Biochemist: The target is a PCRF domain-containing protein from Sphingomonadales: MESRRGGPVIEQPVIIDIGYIIGGEEGHLLVHALLGMFSAYAEKTGLIHDVMERAPVFGGGLKSAKLGIYCVDGDQFASMHQGTHTLIRVPPNASPQRRHMSCAGVRVSGCNNLPLPLEMADWGEERRRYILDPYRAIIDARRGKLDIDPDIVFAGDFSGIA

The starting design is an 88-residue minibinder: MFTLEDAKYFLDNAKDEMEDFEELYEEIAKKLSKSVRKSEKEFMEYAKKTIDGVEKKYDSTGNASELLKEIQKAEEVLEELKEKLLSQ

The predicted pose of the binder on its target:
Amino acid sequence: MESRRGGPVIEQPVIIDIGYIIGGEEGHLLVHALLGMFSAYAEKTGLIHDVMERAPVFGGGLKSAKLGIYCVDGDQFASMHQGTHTLIRVPPNASPQRRHMSCAGVRVSGCNNLPLPLEMADWGEERRRYILDPYRAIIDARRGKLDIDPDIVFAGDFSGIA
Amino acid sequence: MFTLEDAKYFLDNAKDEMEDFEELYEEIAKKLSKSVRKSEKEFMEYAKKTIDGVEKKYDSTGNASELLKEIQKAEEVLEELKEKLLSQ
Repeated sequence: MESRRGGPVIEQPVIIDIGYIIGGEEGHLLVHALLGMFSAYAEKTGLIHDVMERAPVFGGGLKSAKLGIYCVDGDQFASMHQGTHTLIRVPPNASPQRRHMSCAGVRVSGCNNLPLPLEMADWGEERRRYILDPYRAIIDARRGKLDIDPDIVFAGDFSGIA
Repeated sequence: MFTLEDAKYFLDNAKDEMEDFEELYEEIAKKLSKSVRKSEKEFMEYAKKTIDGVEKKYDSTGNASELLKEIQKAEEVLEELKEKLLSQ
């Protein structure tokens, strides 16, 4: 029993692990964007969150990240977000003819010390594909194609993908 | 589920990144010693051969999952090459 606990019983956070899978520089940027997405969601909804780990990569972006969000339904969050996330866009400062595809993994759990999956298959099935070029849409594993601007979702607004 | 078309996308991206890095490296290599340039050129050739090997597998296999693993390995080699040559 810890004598310095002064607050109410604190529920365990939902742990969101985000990891690079494939796509080079764009894939490392996708990990960073997904960390920002979940952080922005927590901020917009007034939830306490903690960025527990960030693993930067030479040249920018992240190899992995870990975020804790308190007071969310873990099963619902996993159902909505767990799996692989794919980004299709023309990278900043790239030629317009160079569309890139990149992929990162998202794991939702109750445990902050699970090792990250090493294999693409161990992150799970494709959860969501974010298309920014040549048109803007989301392809969601359960809901199919949604004519939603992916930037709204990256900004932490999940209302259109619930 | 990733398709062979998805795998082609990832492969083309890796080829483009290797090509862009070769152009960058050629500009900075003029300032390196002869022995350093030889060692680094050998590593660059290894990276290129790794990507070429995946491309040959793409032409002969229908297994997108296996191709994606080979592409990941090729990307790791390219990342290691970039880090080694640009962080000096």

Where do they meet?

Structural biologist: The binder's first helix lies along target residues Arg98 to Ser102. Its third helix meets the target's Tyr20 to Gly24 and reaches Phe58, in a loop. All the structures and binding effects here are computed predictions, not measurements.

Biochemist: Binder Asp6 forms a salt bridge with target Arg129, Tyr9 hydrogen-bonds to target Arg99, and both touch Met101. Binder Glu75 hydrogen-bonds to target Tyr20 and the Gly23 and Gly24 backbone. Would D6N+Y9Q+E75L leave binding unaffected?

Structural biologist: No, predicted binding drops, and the mutant has no reliable placement on the target. Losing Asp6's charge or Glu75's hydrogen bonds could matter, but the substitutions cannot be separated.

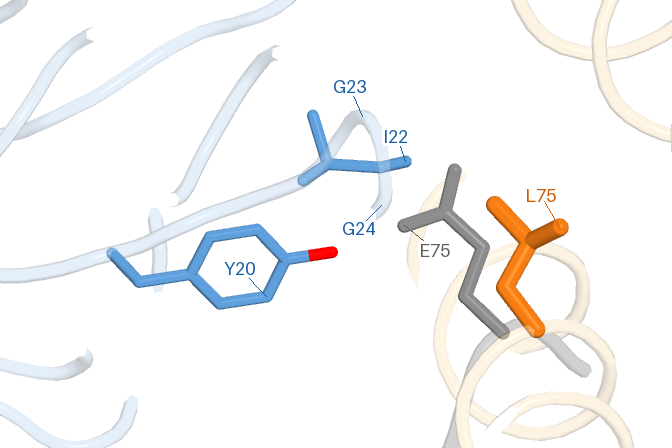
E75L beside target Tyr20, Ile22, Gly23 and Gly24, with the old side chain gray, the new one orange and target residues blue. The close-ups each come from a single predicted structure, whose polar contacts are dashed; the text counts only contacts that most of the models share.

Biochemist: Binder Asp16 rests against target Arg98, and binder Ile71 against target Ile22. What does Y9N+D16P+I71L, which also replaces Tyr9, do to affinity?

Structural biologist: It greatly reduces predicted affinity, leaving the binding mode uncertain. Proline may disrupt the first helix, though the other substitutions could contribute.

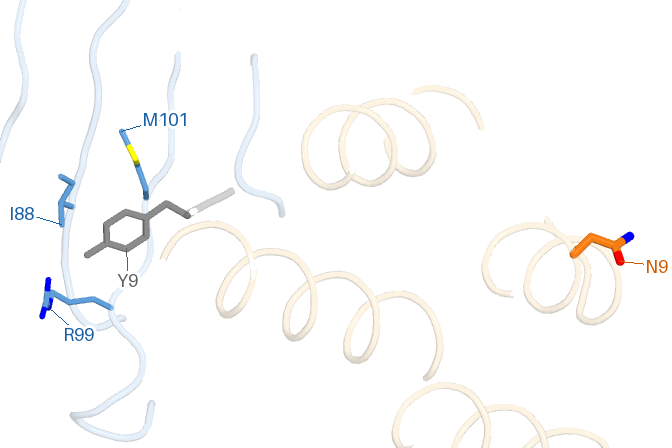
Y9N, overlaid on the earlier pose, near target Ile88, Arg99 and Met101.

Biochemist: Does D16W alone, at that Arg98 contact, make a weaker binder?

Structural biologist: No, a much stronger one in the prediction, and it becomes the running best. Trp16 lies against target Arg98 and His100, whose flat side-chain groups probably suit its broad ring. Binder Glu19 also gains a salt bridge with Arg98, and binder Glu83 reaches target Phe58.

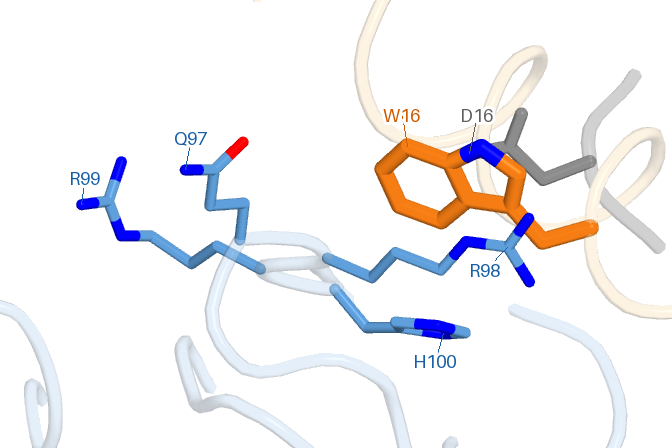
D16W beside target Gln97, Arg98, Arg99 and His100.

Biochemist: Binder Asn13 touches target His100 and hydrogen-bonds to the backbone of Gly23 and Met101. Binder Asp6 and Ile71 contact target Met101 and Ile22, respectively. Is binding lower or higher after D6L+N13L+I71F?

Structural biologist: Far lower, as modelled, with no dependable bound structure. Leucine's side chain cannot make Asn13's hydrogen bonds, and phenylalanine may crowd Ile22, but neither explanation is tested alone.

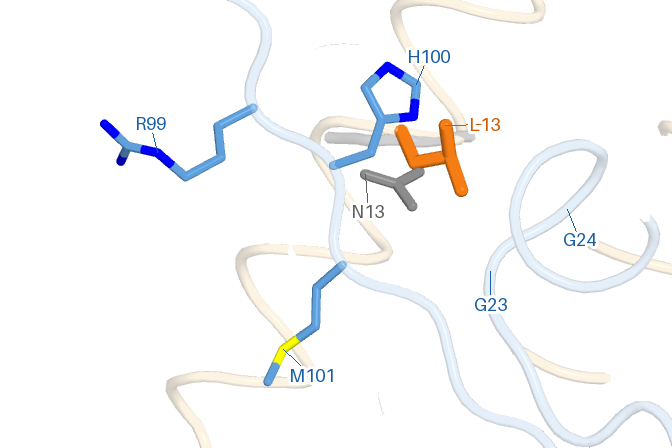
N13L, overlaid on the earlier pose, near target Gly23, Gly24, Arg99, His100 and Met101.

Biochemist: Binder Glu75 still has its hydrogen bonds, while binder Glu83 and Leu86 touch target Phe58. Is E75L+E83A+L86K likely to be harmful?

Structural biologist: Yes, it is predicted to be very harmful. Leu75 touches only target Ile22, Ala83 has no lasting contact, and Lys86 stays against Phe58. Binder Trp16 also loses target His100. Both the missing hydrogen bonds and the reduced cover of Phe58 are plausible causes.

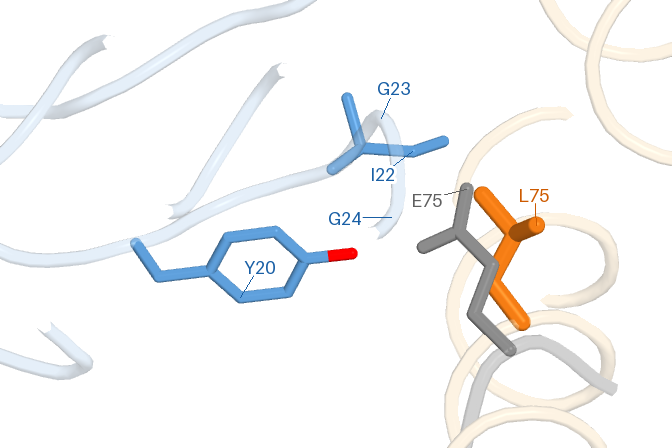
E75L beside target Tyr20, Ile22, Gly23 and Gly24.

Biochemist: In the running best, binder Trp16 covers target Arg98 and His100. Would W16S leave binding unaffected?

Structural biologist: No, computed binding falls sharply. Ser16 hydrogen-bonds to Arg98 but misses His100. Since aspartate also does much worse than tryptophan here, broad surface contact seems more valuable than a small polar partner.

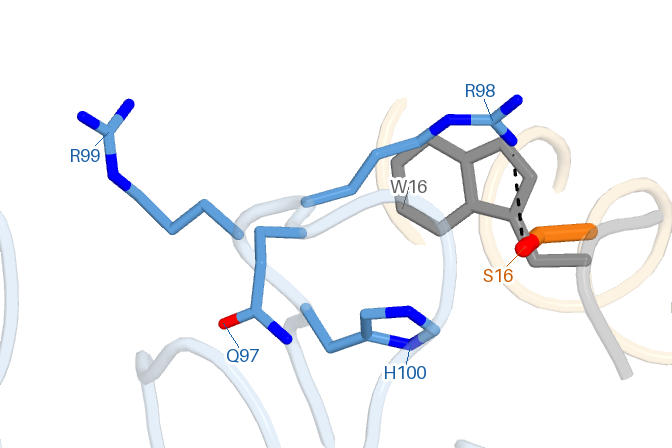
W16S beside target Gln97, Arg98, Arg99 and His100.

Biochemist: Binder Leu68 sits against target Ile22 and Met120. What does L68W do to affinity?

Structural biologist: It reduces predicted affinity. Trp68 touches target Ile21 and Ile22 but leaves Met120. Despite some contacts gained along the first helix, binder Phe2 loses target Cys103 and Met120, and binder Phe10 loses target Ser102. The larger ring probably unsettles this hydrophobic cluster.

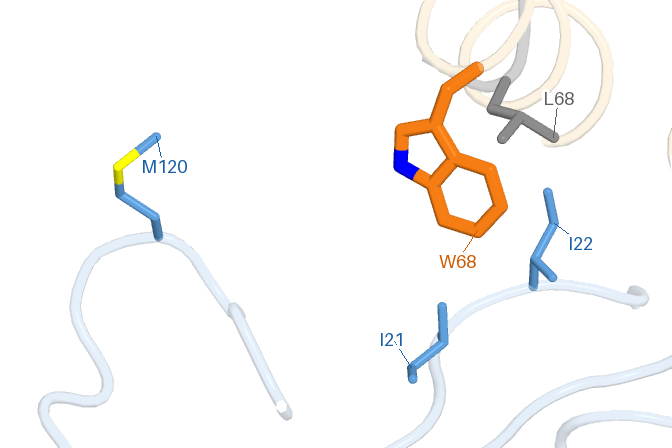
L68W among target Ile21, Ile22 and Met120.

Biochemist: Binder Tyr9 touches target Arg99 and Met101, while binder Glu79 and Glu83 touch target Val57 and Phe58, respectively. Does Y9M+E79H+E83K weaken the binder?

Structural biologist: No, it is predicted to bind more strongly and becomes the running best. Met9 keeps both partners, and His79 and Lys83 both meet Phe58. Binder Asn13 gains a hydrogen bond to the target's Arg99 backbone, although Trp16 loses His100. Better cover of Phe58 may help, but no single substitution can take the credit.

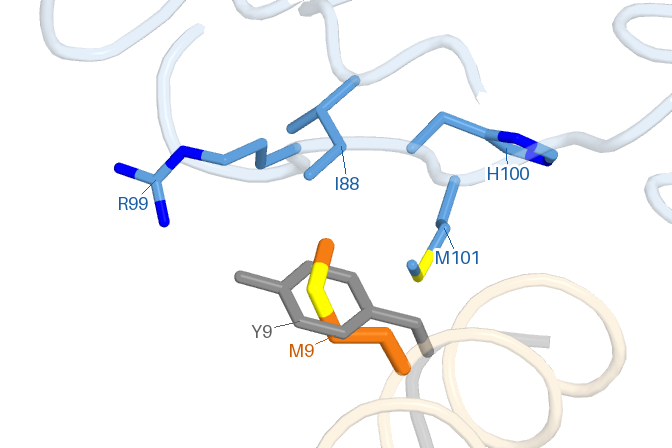
Y9M beside target Ile88, Arg99, His100 and Met101.

Biochemist: Binder Asp6 touches target Met101 and pairs with Arg129. Is binding lower or higher after D6T?

Structural biologist: Lower, by prediction. Thr6 only grazes Met101, the salt bridge is gone, and binder Met9 loses target Arg99. That suggests a negative charge is useful opposite Arg129.

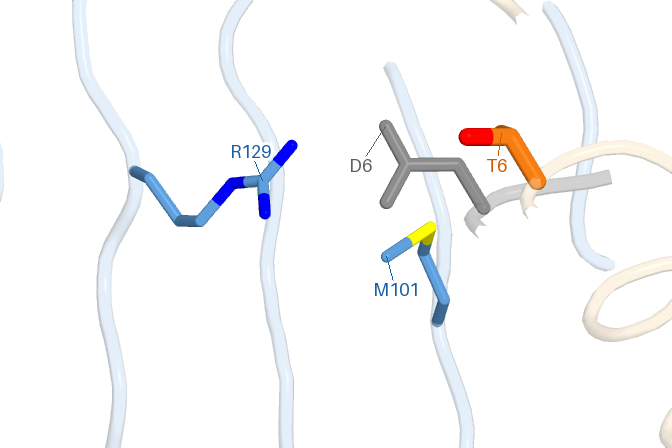
D6T beside target Met101 and Arg129.

Biochemist: Binder Asn13 hydrogen-bonds to the target backbone at Arg99 and Met101, and Glu75 to Tyr20, Gly23 and Gly24. Binder Leu85 has no persistent target contact. Is N13S+E75N+L85I likely to be harmful?

Structural biologist: No, it is predicted to help, and this is now the running best. Ser13 keeps the Met101 hydrogen bond, Asn75 keeps those to Tyr20 and Gly23, and Ile85 stays off the interface. Binder Met9 trades target Arg99 for Ile88, Phe10 adds target Cys103, and Trp16 regains His100. Shorter polar side chains may let the helices settle better, though individual contributions are unknown.

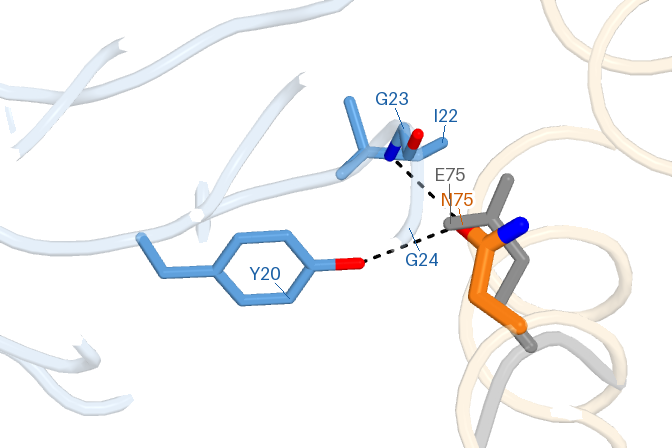
E75N beside target Tyr20, Ile22, Gly23 and Gly24.

Biochemist: Binder Leu68 touches target Met120, Ile71 touches target Ile22, and Lys82 forms a salt bridge with target Glu25. Would L68E+I71M+K82F leave binding unaffected?

Structural biologist: No, predicted binding drops steeply, and no convincing complex emerges. Putting a charge in the hydrophobic cluster and removing the salt bridge are both possible causes, and Met71 cannot be ruled out.

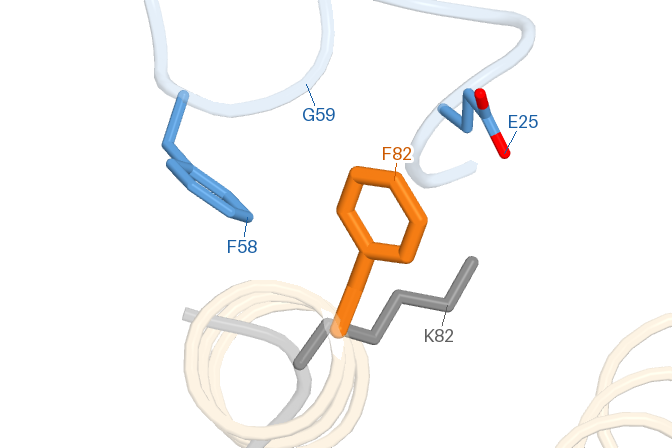
K82F, overlaid on the earlier pose, near target Glu25, Phe58 and Gly59.

Biochemist: Binder Met9 touches target Ile88 and Met101. Binder Glu17 hydrogen-bonds to target Glu25's backbone, close to its like charge, and binder Glu76 brushes target Tyr20. What does M9Q+E17D+E76D do to affinity?

Structural biologist: It leaves predicted affinity about the same, so the running best stands. Gln9 keeps Met101 and hydrogen-bonds to the Arg99 backbone. Asp17 leaves Glu25 and just brushes target His100, while Asp76 still skims Tyr20. Binder Asn75 loses its Tyr20 hydrogen bond. Gains and losses may cancel.

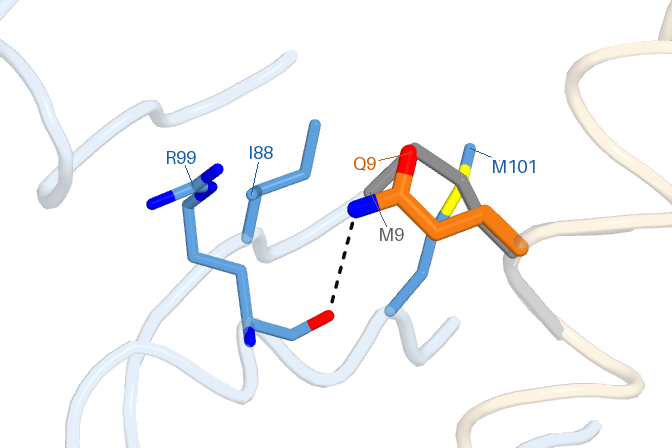
M9Q beside target Ile88, Arg99 and Met101.

Biochemist: Binder Phe2 sits against target Met101, Cys103 and Met120. Binder Ser13 meets target His100 and the Met101 backbone, and Lys83 touches target Phe58. Does F2Y+S13Y+K83Q make a weaker binder?

Structural biologist: Yes, it is predicted to be weaker. Tyr2 hydrogen-bonds to target Thr84 and Thr86, and Gln83 keeps Phe58. Tyr13 touches target Gly23, Glu26 and His100 but lacks the backbone hydrogen bond, which may be the cost.

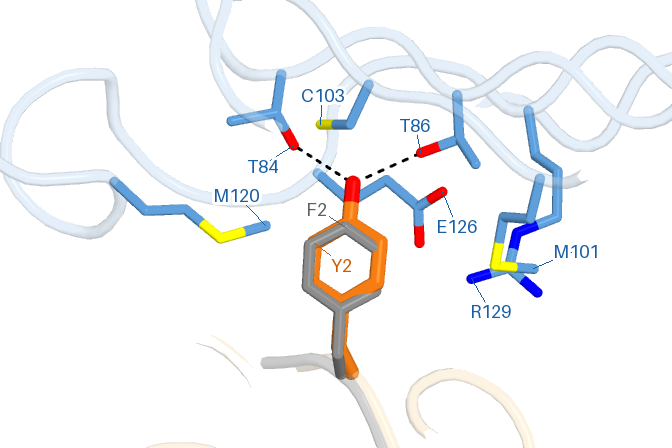
F2Y among target Thr84, Thr86, Met101, Cys103, Met120, Glu126 and Arg129.

Biochemist: Is binding lower or higher with F2Y alone, in that same patch?

Structural biologist: Neither; the prediction is essentially the same, and Phe2 stays. Tyr2 again hydrogen-bonds to both threonines, keeping Met101 and Met120 but not Cys103, and binder Asn75 loses its bond to Tyr20. Extra hydrogen bonds bring no net gain, and the previous decline probably involves S13Y, K83Q or the combination.

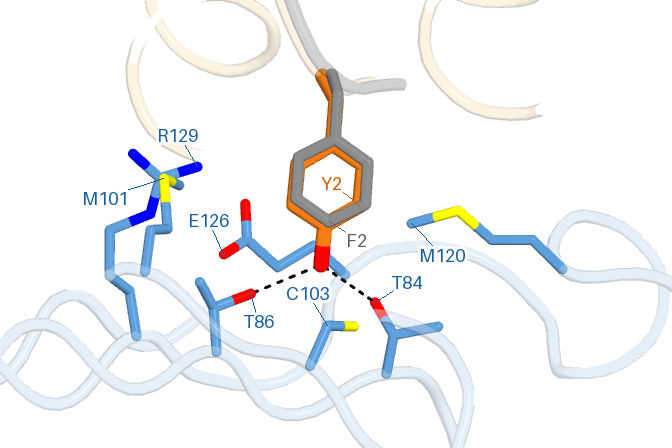
F2Y among target Thr84, Thr86, Met101, Cys103, Met120, Glu126 and Arg129.

Biochemist: Binder Glu17 lies by target Glu25. Binder Gln72 hydrogen-bonds to the target's Ile21 backbone, and Asn75 to Tyr20 and the Gly23 backbone. Is E17R+Q72E+N75L likely to be harmful?

Structural biologist: Yes, very harmful by prediction, even though Arg17 forms a salt bridge with Glu25 and hydrogen-bonds to target Gly23 and His100. Glu72 bonds to Tyr20 instead of Ile21, Leu75 merely touches Gly23, and binder Ser87 leaves target Phe58. Losing the third helix's hydrogen bonds to the target backbone may outweigh the gains.

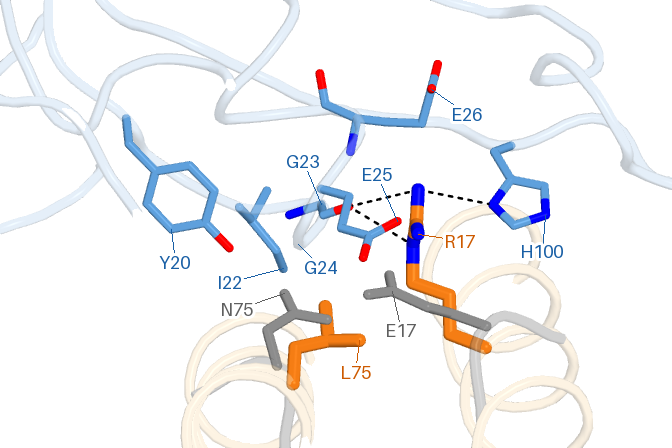
E17R and N75L near target Tyr20, Ile22, Gly23, Gly24, Glu25, Glu26 and His100.

Biochemist: Which design is best overall?

Structural biologist: The one carrying Y9M+N13S+D16W+E75N+E79H+E83K+L85I. It has a confidently modelled interface and is predicted to bind far better than the start: MFTLEDAKMFLDSAKWEMEDFEELYEEIAKKLSKSVRKSEKEFMEYAKKTIDGVEKKYDSTGNASELLKEIQKANEVLHELKKKILSQ

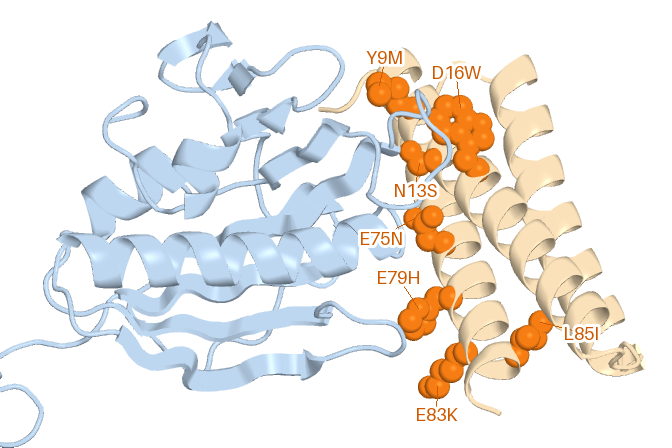
The final complex, with the target pale blue, the binder pale orange and side chains that differ from the start as orange spheres.

Biochemist: What does this target want from a binder?

Structural biologist: The predictions most clearly favor a large aromatic, tryptophan, at binder position 16 against target Arg98 and His100. They also favor aspartate at 6 opposite Arg129, and leucine over tryptophan at 68. Binder Phe2, Phe10, Leu68 and Ile71 supply hydrophobic contact around target Ile22, Met101, Cys103 and Met120, with tyrosine tolerated at 2.

Evidence from combined substitutions is less certain, but favors polar side chains at 13, 72 and 75 that hydrogen-bond to the target backbone. Binder His79, Lys83, Leu86 and Ser87 cover target Phe58, while salt bridges link Glu19 and Asp20 to target Arg98, and Lys82 to target Glu25.

The predictions argue against small residues at 16, losing the charge at 6 and extra bulk at 68. Bulky nonpolar or aromatic residues at 13 and leucine at 75 also look risky, although none is tested alone.